# Redesigning a minibinder against a heme-binding protein

The target is a heme-binding protein from Acetobacteraceae, possibly a single domain of it.

Target sequence: MQLATALDYIDRALQIARERGVKVAVAVVDAGGHLVAFKKDDGTQLGSIELALSKARTSALFLRPTEDMEKALHAGKTMIAALPNVLPAGGGAPIMVNGAVIGALGLSGGEGETDARLAEVTIKAFGIS

Starting minibinder, 63 residues: SNEPKPAEEYARILAATPPEERGDKVMEILDDAIEKFGGDPRRAQRRLVQAMARFREIVAAAQ

This is the structural model for those sequences.
């Protein structure tokens, strides 16, 4: 994960969120879950900062959107709630290049499923289909 | 006995898995580790974290 790539994802996420009237914190981590870059819009609550970081790290560890884990928890896979340092809440998504996960994006600041949709749209803006 | 698999074994399973299937494979590995650790999600996740670190090394060495 290069810093310039991380910043491109973050800036796009902020743009998409603003177009939808949502203030968010956005983090990008590398494949090992280490922070590469972070930005937040003015007025984003402090709680969103840590949630964005946690969603990014969770997505990097599990190689999947954090919404998938949230859905599995709601479907009865209750062991997910017992996993240490895992945030099963939508808004985290892997960043893939040529089929390989090179890092992950996490964002927080919207209501309910909004964070998951913002993350999904942001990733699709850089990916093929 | 049903001994938990070493991190190396899980890592090699992931490395052999097509990239697009790896997210599902991680969940299968977690389920297997939980079962082998007697339903203990903390021990299972610790093993998964070790496996992921080793998996990244295997992929990097193959380039």
């Amino acid at each position: 994960m290069q810093l310039a790539t991380a910043l491109d994802y973050i800036d796009r996420a902020l743009q998409i969120a603003r177009e939808r009237g949502v203030k968010v914190a956005v983090a990008v981590v590398d494949a090992g879950g280490h922070l590469v870059a972070f930005k937040k819009d003015d007025g984003t609550q402090l709680g969103s900062i840590e949630l964005a970081l946690s969603k990014a790290r969770t997505s990097a560890l599990f190689l999947r959107p954090t919404e998938d884990m949230e859905k599995a928890l709601h479907a009865g896979k209750t062991m997910i709630a017992a996993l240490p340092n895992v945030l099963p809440a939508g808004g985290g998504a892997p960043i893939m290049v040529n089929g390989a996960v090179i890092g992950a994006l996490g964002l927080s600041g919207g209501e309910g499923e909004t964070d998951a949709r913002l993350a999904e749209v942001t990733i699709k803006a850089f990916g093929i289909s | 006995s049903n001994e938990p698999k070493p991190a190396e074994e899980y890592a090699r399973i992931l490395a052999a898995t097509p990239p697009e299937e790896r997210g599902d494979k991680v969940m299968e590995i977690l389920d297997d580790a939980i079962e082998k650790f007697g339903g203990d999600p903390r021990r299972a996740q610790r093993r998964l974290v070790q496996a992921m670190a080793r998996f990244r090394e295997i992929v990097a060495a193959a380039q």

The target's site has a hydrophobic middle (Leu61, Phe62, Leu63, Met79 and Leu83), the positively charged Arg64 and Lys77, and a loop running through Pro84, Asn85 and Val86. The binder meets it with helices 2 and 3.

Every structure and outcome here comes from computation, not measurement. Each mutant is built from and compared with the working design, the best sequence so far.

## M27E and L30F

Predicted binding after M27E and L30F is reduced. On helix 2, the binder's Met27 lies against the target's Phe62 and Arg64, whereas Glu27 leaves Phe62 and forms salt bridges with Arg64 and Lys77. The binder's Phe30 keeps the target's Phe62 and Leu83 but loses Met79. New charge pairs may not repay lost hydrophobic contact, though either swap could be responsible.

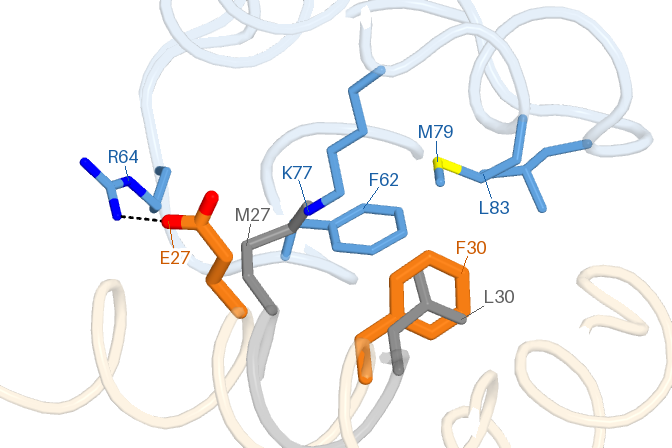
M27E and L30F (old side chains gray, new orange) beside the target's Phe62, Arg64, Lys77 and Met79 (blue). These views use one predicted model apiece and draw its polar contacts as dashes; a bond that most other predictions lack is treated as absent in the text.

## M27N

There is reason to expect that M27N makes binding weaker. The short, polar asparagine only grazes the target's Phe62 and Arg64, which suggests that methionine's long nonpolar chain is useful for covering the aromatic ring.

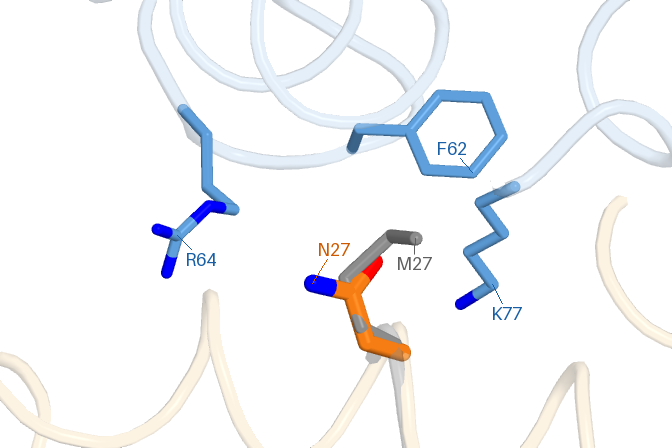
M27N near the target's Phe62, Arg64 and Lys77.

## G23N

Once G23N is made, the binder is expected to grip about as tightly as the working design. Asn23, on helix 2, keeps glycine's backbone hydrogen bond to the target's Arg64 and adds contact with Leu63, to no evident benefit. The starting sequence stays.

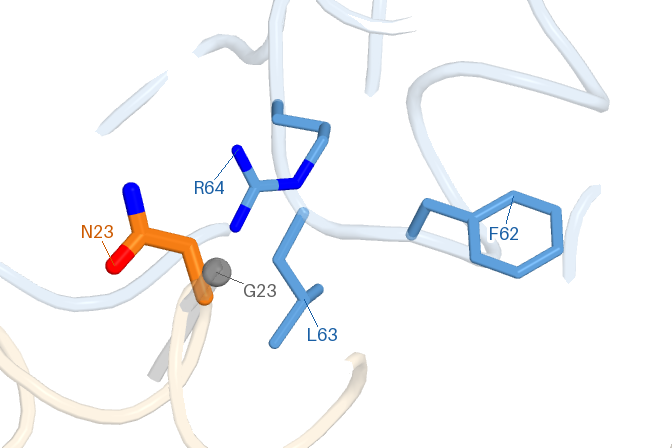
G23N beside the target's Phe62, Leu63 and Arg64.

## Q45L and M52L

Together, Q45L and M52L are predicted to reduce affinity. On helix 3, Leu45 gives up glutamine's hydrogen bond to the target's Pro84 backbone and trades Leu83 for Val86. The binder's Leu52 still meets the target's Leu61 and Leu63, but its Val49 loses touch with Leu61. The cost cannot be assigned to one swap.

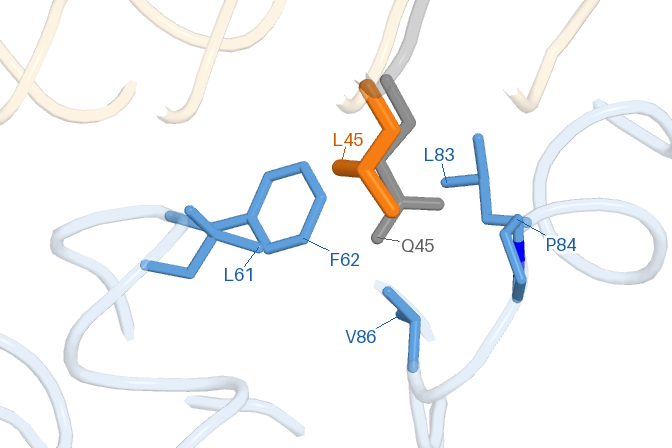
Q45L beside the target's Leu83, Pro84 and Val86.

## G23P

Modelled binding after G23P is improved. Proline rests against the target's Leu63 and Arg64, although glycine's backbone hydrogen bond disappears, as do contacts from the binder's Pro19 and Met27 to the target's Gly99 and Arg64, respectively. The ring plausibly supplies compact nonpolar surface and stiffens the backbone. This mutant becomes the working design.

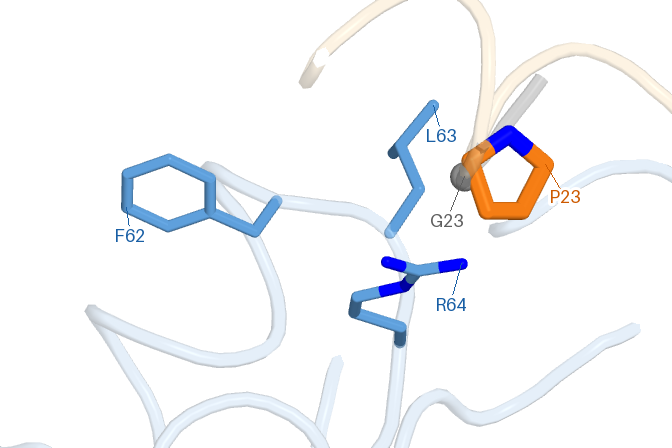
G23P beside the target's Leu63 and Arg64.

## P23A and V49E

There is reason to expect that P23A with V49E makes binding neither stronger nor weaker. The binder's Ala23 still touches the target's Leu63 and Arg64 and regains the backbone hydrogen bond. Glu49, like valine, reaches the target's Leu61 from helix 3. Alanine may be a fair substitute, unless the swaps offset each other. Neither is kept.

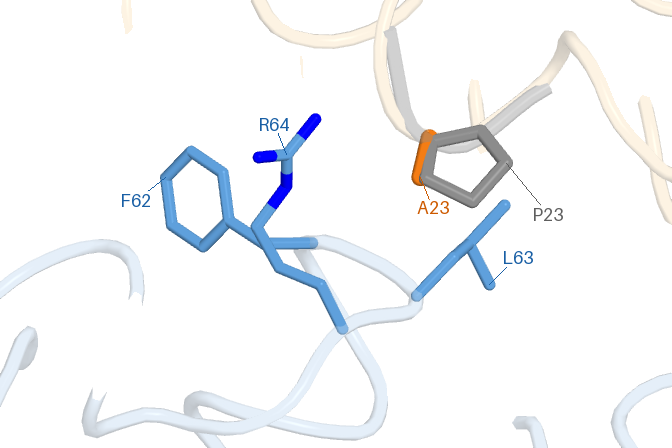
P23A near the target's Leu63 and Arg64.

## R46E

With R46E, the binder is predicted to hold on about as tightly as before. Neither side chain makes lasting contact with the target from this helix 3 position, probably why reversing the charge matters so little. The binder keeps Arg46.

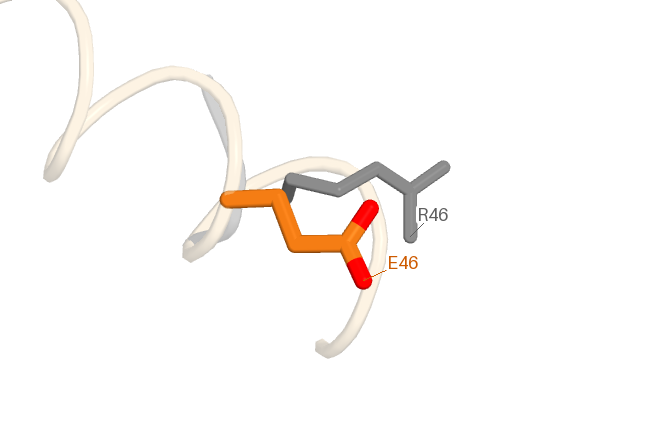
R46E, with no target residue close enough to be drawn.

## P23N, D31N and I34K

The trio P23N, D31N and I34K is predicted to reduce affinity sharply. The binder's Asn23 retains proline's partners, but Asn31 loses aspartate's salt bridge to the target's Lys77. Further along helix 2, Lys34 sets a charged residue against the target's nonpolar Met79. The binder's Met27 also parts from Lys77. The missing bridge and added positive charge are plausible causes, though neither is isolated.

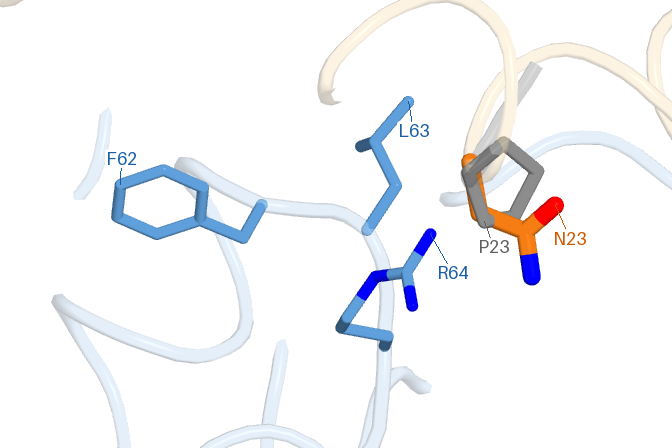
P23N beside the target's Phe62, Leu63 and Arg64.

## P23W and Q45L

Computed binding after P23W and Q45L is greatly reduced, and the binder sits in a different pose. Its Trp23 reaches the target's Phe62, Arg64, Met69, Ile80 and Val86, while its Leu45 moves to the target's Met79 and Ala82. Tryptophan may be too bulky for proline's place: one residue can gain partners while the interface as a whole suffers.

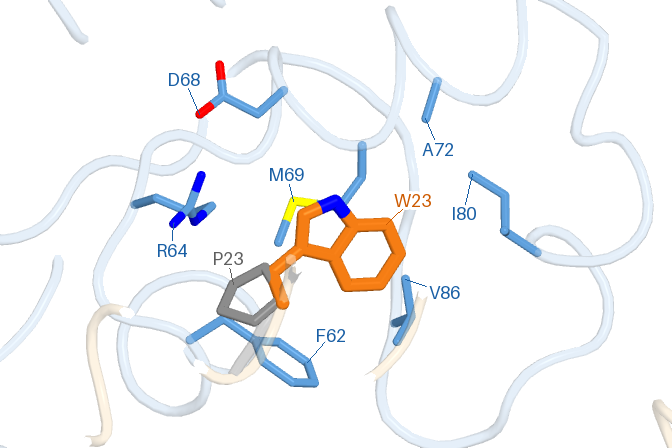
P23W near the target's Phe62, Arg64, Met69 and Ile80, with the old binder laid onto the new pose.

## V49T

There is reason to expect that V49T leaves binding strength unchanged. Threonine, similar in shape to valine but more polar, only brushes the target's Leu61, so that contact seems to contribute little. The binder keeps Val49.

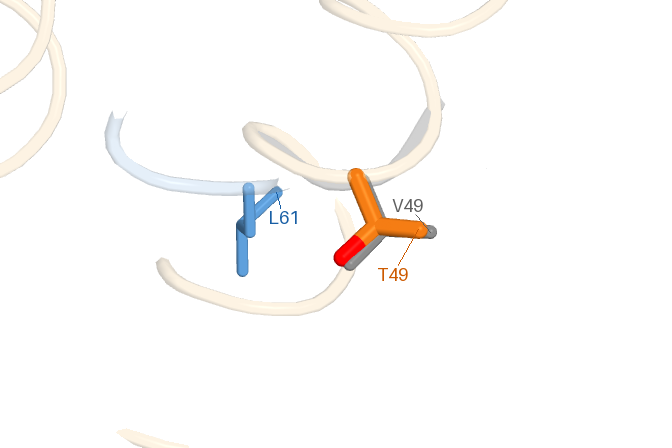
V49T beside the target's Leu61.

## L30T and Q45M

Once L30T and Q45M are made, the predicted grip is looser. The binder's Thr30 still meets the target's Phe62 and Leu83, but offers less nonpolar surface. Its Met45 adds the target's Leu61, Phe62 and Val86 while losing the hydrogen bond to Pro84, which also slips from the binder's Arg42. Either swap could explain the decline.

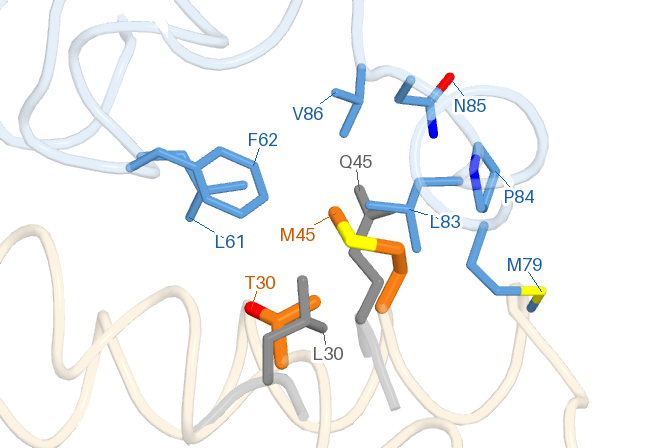
Q45M and L30T near the target's Leu61, Phe62, Leu83 and Pro84.

## I34V and Q45L

Compared with the working design, I34V with Q45L is predicted to enhance affinity. The binder's smaller Val34 keeps the target's Met79. Its Leu45 lies against the target's Pro84 and Val86 without glutamine's hydrogen bond, just as in the weaker mutant containing M52L. The contacts do not explain the gain. Both swaps carry forward with Pro23.

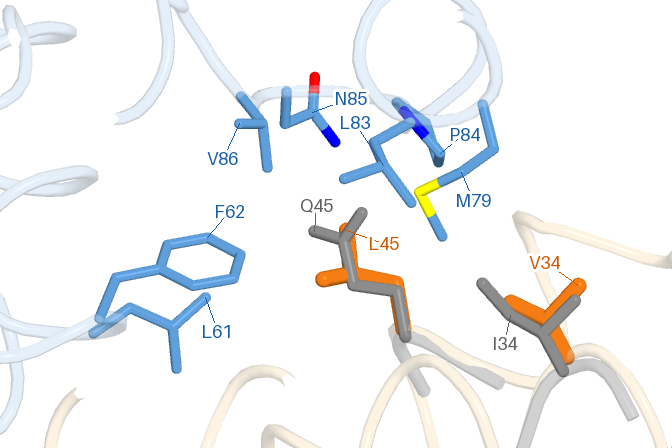
Q45L and I34V near the target's Met79, Pro84 and Val86.

## M27N in the new background

Predicted binding after M27N is greatly reduced this time. The binder's Met27 now spans the target's Phe62 and Lys77, whereas asparagine scarcely reaches Phe62 and Arg64. The binder's Leu30 also loses the target's Met79. Twice, then, this lone swap points to a need for nonpolar reach.

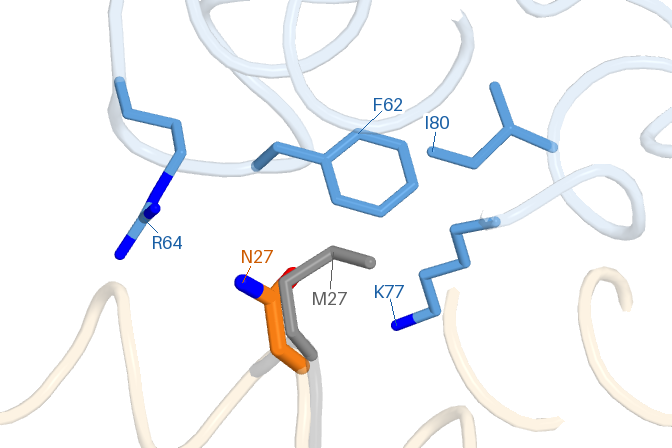
M27N near the target's Phe62, Arg64, Lys77 and Ile80.

## P6S, L14V and L45E

There is reason to expect that P6S, L14V and L45E together make binding stronger. The binder's Glu45 touches the target's Leu83, Pro84 and Asn85, and hydrogen bonds to both the backbone and side chain of Asn85, as leucine's side chain cannot. Binder positions 6 (a loop) and 14 (helix 1) make no lasting target contact before or after. Glu45 is thus the likeliest contributor, though indirect effects remain possible. All three enter the working design.

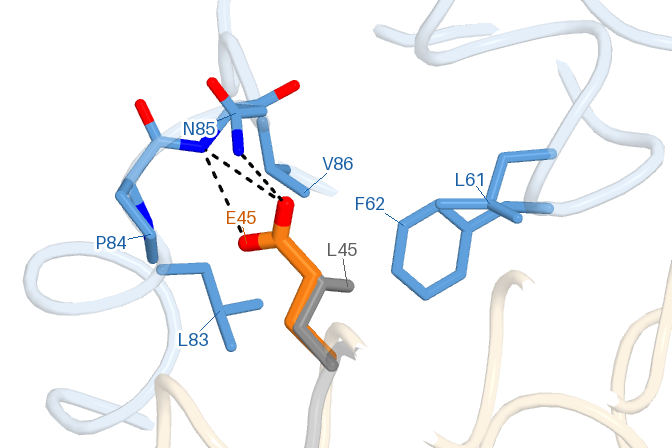
L45E beside the target's Leu83, Pro84 and Asn85.

## R42E, E45Q and A51V

With R42E, E45Q and A51V on helix 3, the binder is expected to grip more loosely. Its Glu42 keeps arginine's contact with the target's Pro84, and position 51 stays out of the interface. Its Gln45 bonds to the target's Pro84 backbone but abandons Asn85. Glutamate's two accepting oxygens may suit this loop better, although the other swaps could contribute.

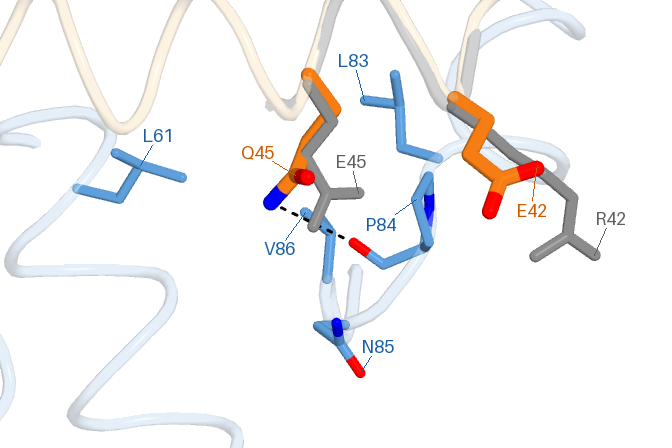
E45Q and R42E near the target's Pro84 and Asn85.

## R22W, P23Y and P41W

Combined, R22W, P23Y and P41W are predicted to reduce affinity steeply, and the pose changes. Binder position 22 goes from skimming the target's Leu63 to lying on Leu83 and Pro84, and position 41 moves from the target's Ala82 to Lys77. The binder's Tyr23 extends to the target's Asp68, Met69 and Ile80. As with P23W, a large aromatic at 23 accompanies displacement, hinting at crowding.

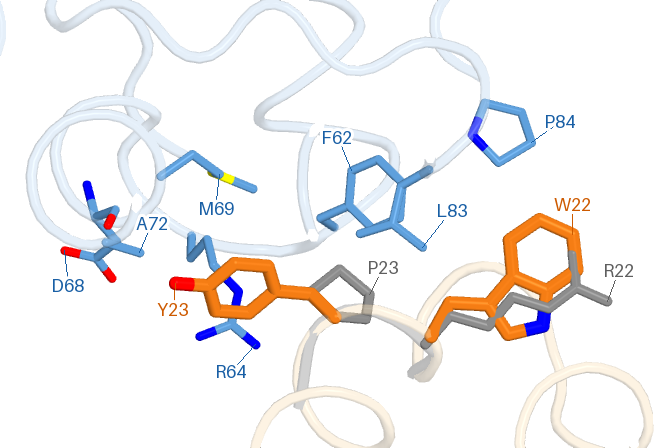
P23Y and R22W near the target's Asp68, Met69, Leu83 and Pro84, with the old binder laid onto the new pose.

## P41W and E45R

Modelled binding after P41W and E45R is much reduced. On helix 3, Trp41 keeps the target's Ala82 and spreads onto Met79, which loses the binder's Val34. The binder's Arg45 bonds to the target's Pro84 backbone but loses Asn85, perhaps because its side chain donates hydrogen bonds where glutamate accepts them. Both swaps may play a part.

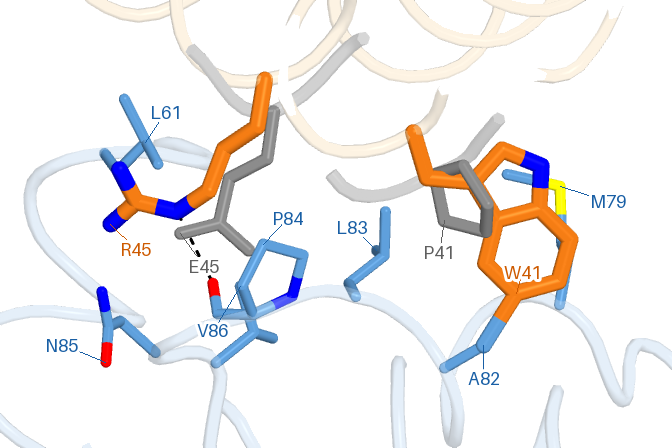
E45R and P41W near the target's Met79, Ala82, Pro84 and Asn85.

## What this target wants

The best design carries P6S, L14V, G23P, I34V and Q45E, and is predicted to bind far better than the start, with a confidently modelled interface.

Final sequence: SNEPKSAEEYARIVAATPPEERPDKVMEILDDAVEKFGGDPRRAERRLVQAMARFREIVAAAQ

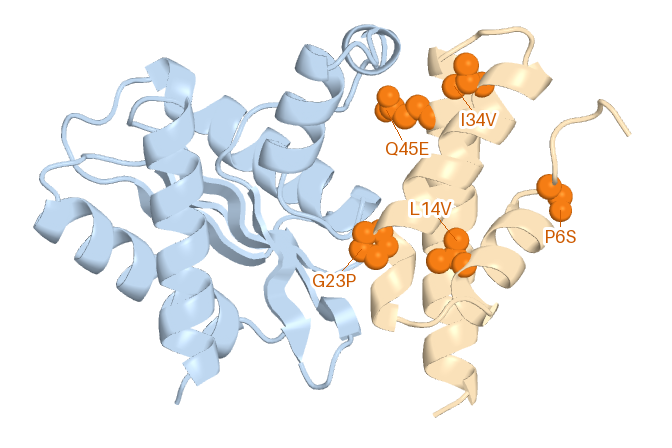
The final complex, target pale blue and binder pale orange, with side chains that differ from the start as orange spheres.

On binder helix 2, the predictions favor a compact residue at 23, with proline best supported, against the target's Leu63 and Arg64; in the final model it also makes the backbone hydrogen bond to Arg64. They favor nonpolar Met27, Leu30 and Val34 over the target's Phe62, Met79 and Leu83. The binder's Asp24, never varied, and Asp31 pair with the target's Arg64 and Lys77.

On binder helix 3, they favor Glu45 bonding to the target's Asn85, and compact Pro41 by the target's Ala82. The binder's Leu48, Met52 and Arg56 also line the interface but are untested, while positions 46 and 49 appear tolerant.

The predictions disfavor a short polar residue at binder position 27. Less certainly, because those swaps come in combinations, they disfavor large aromatics at 23 or 41 and replacing the binder's Leu30, Asp31 or Glu45.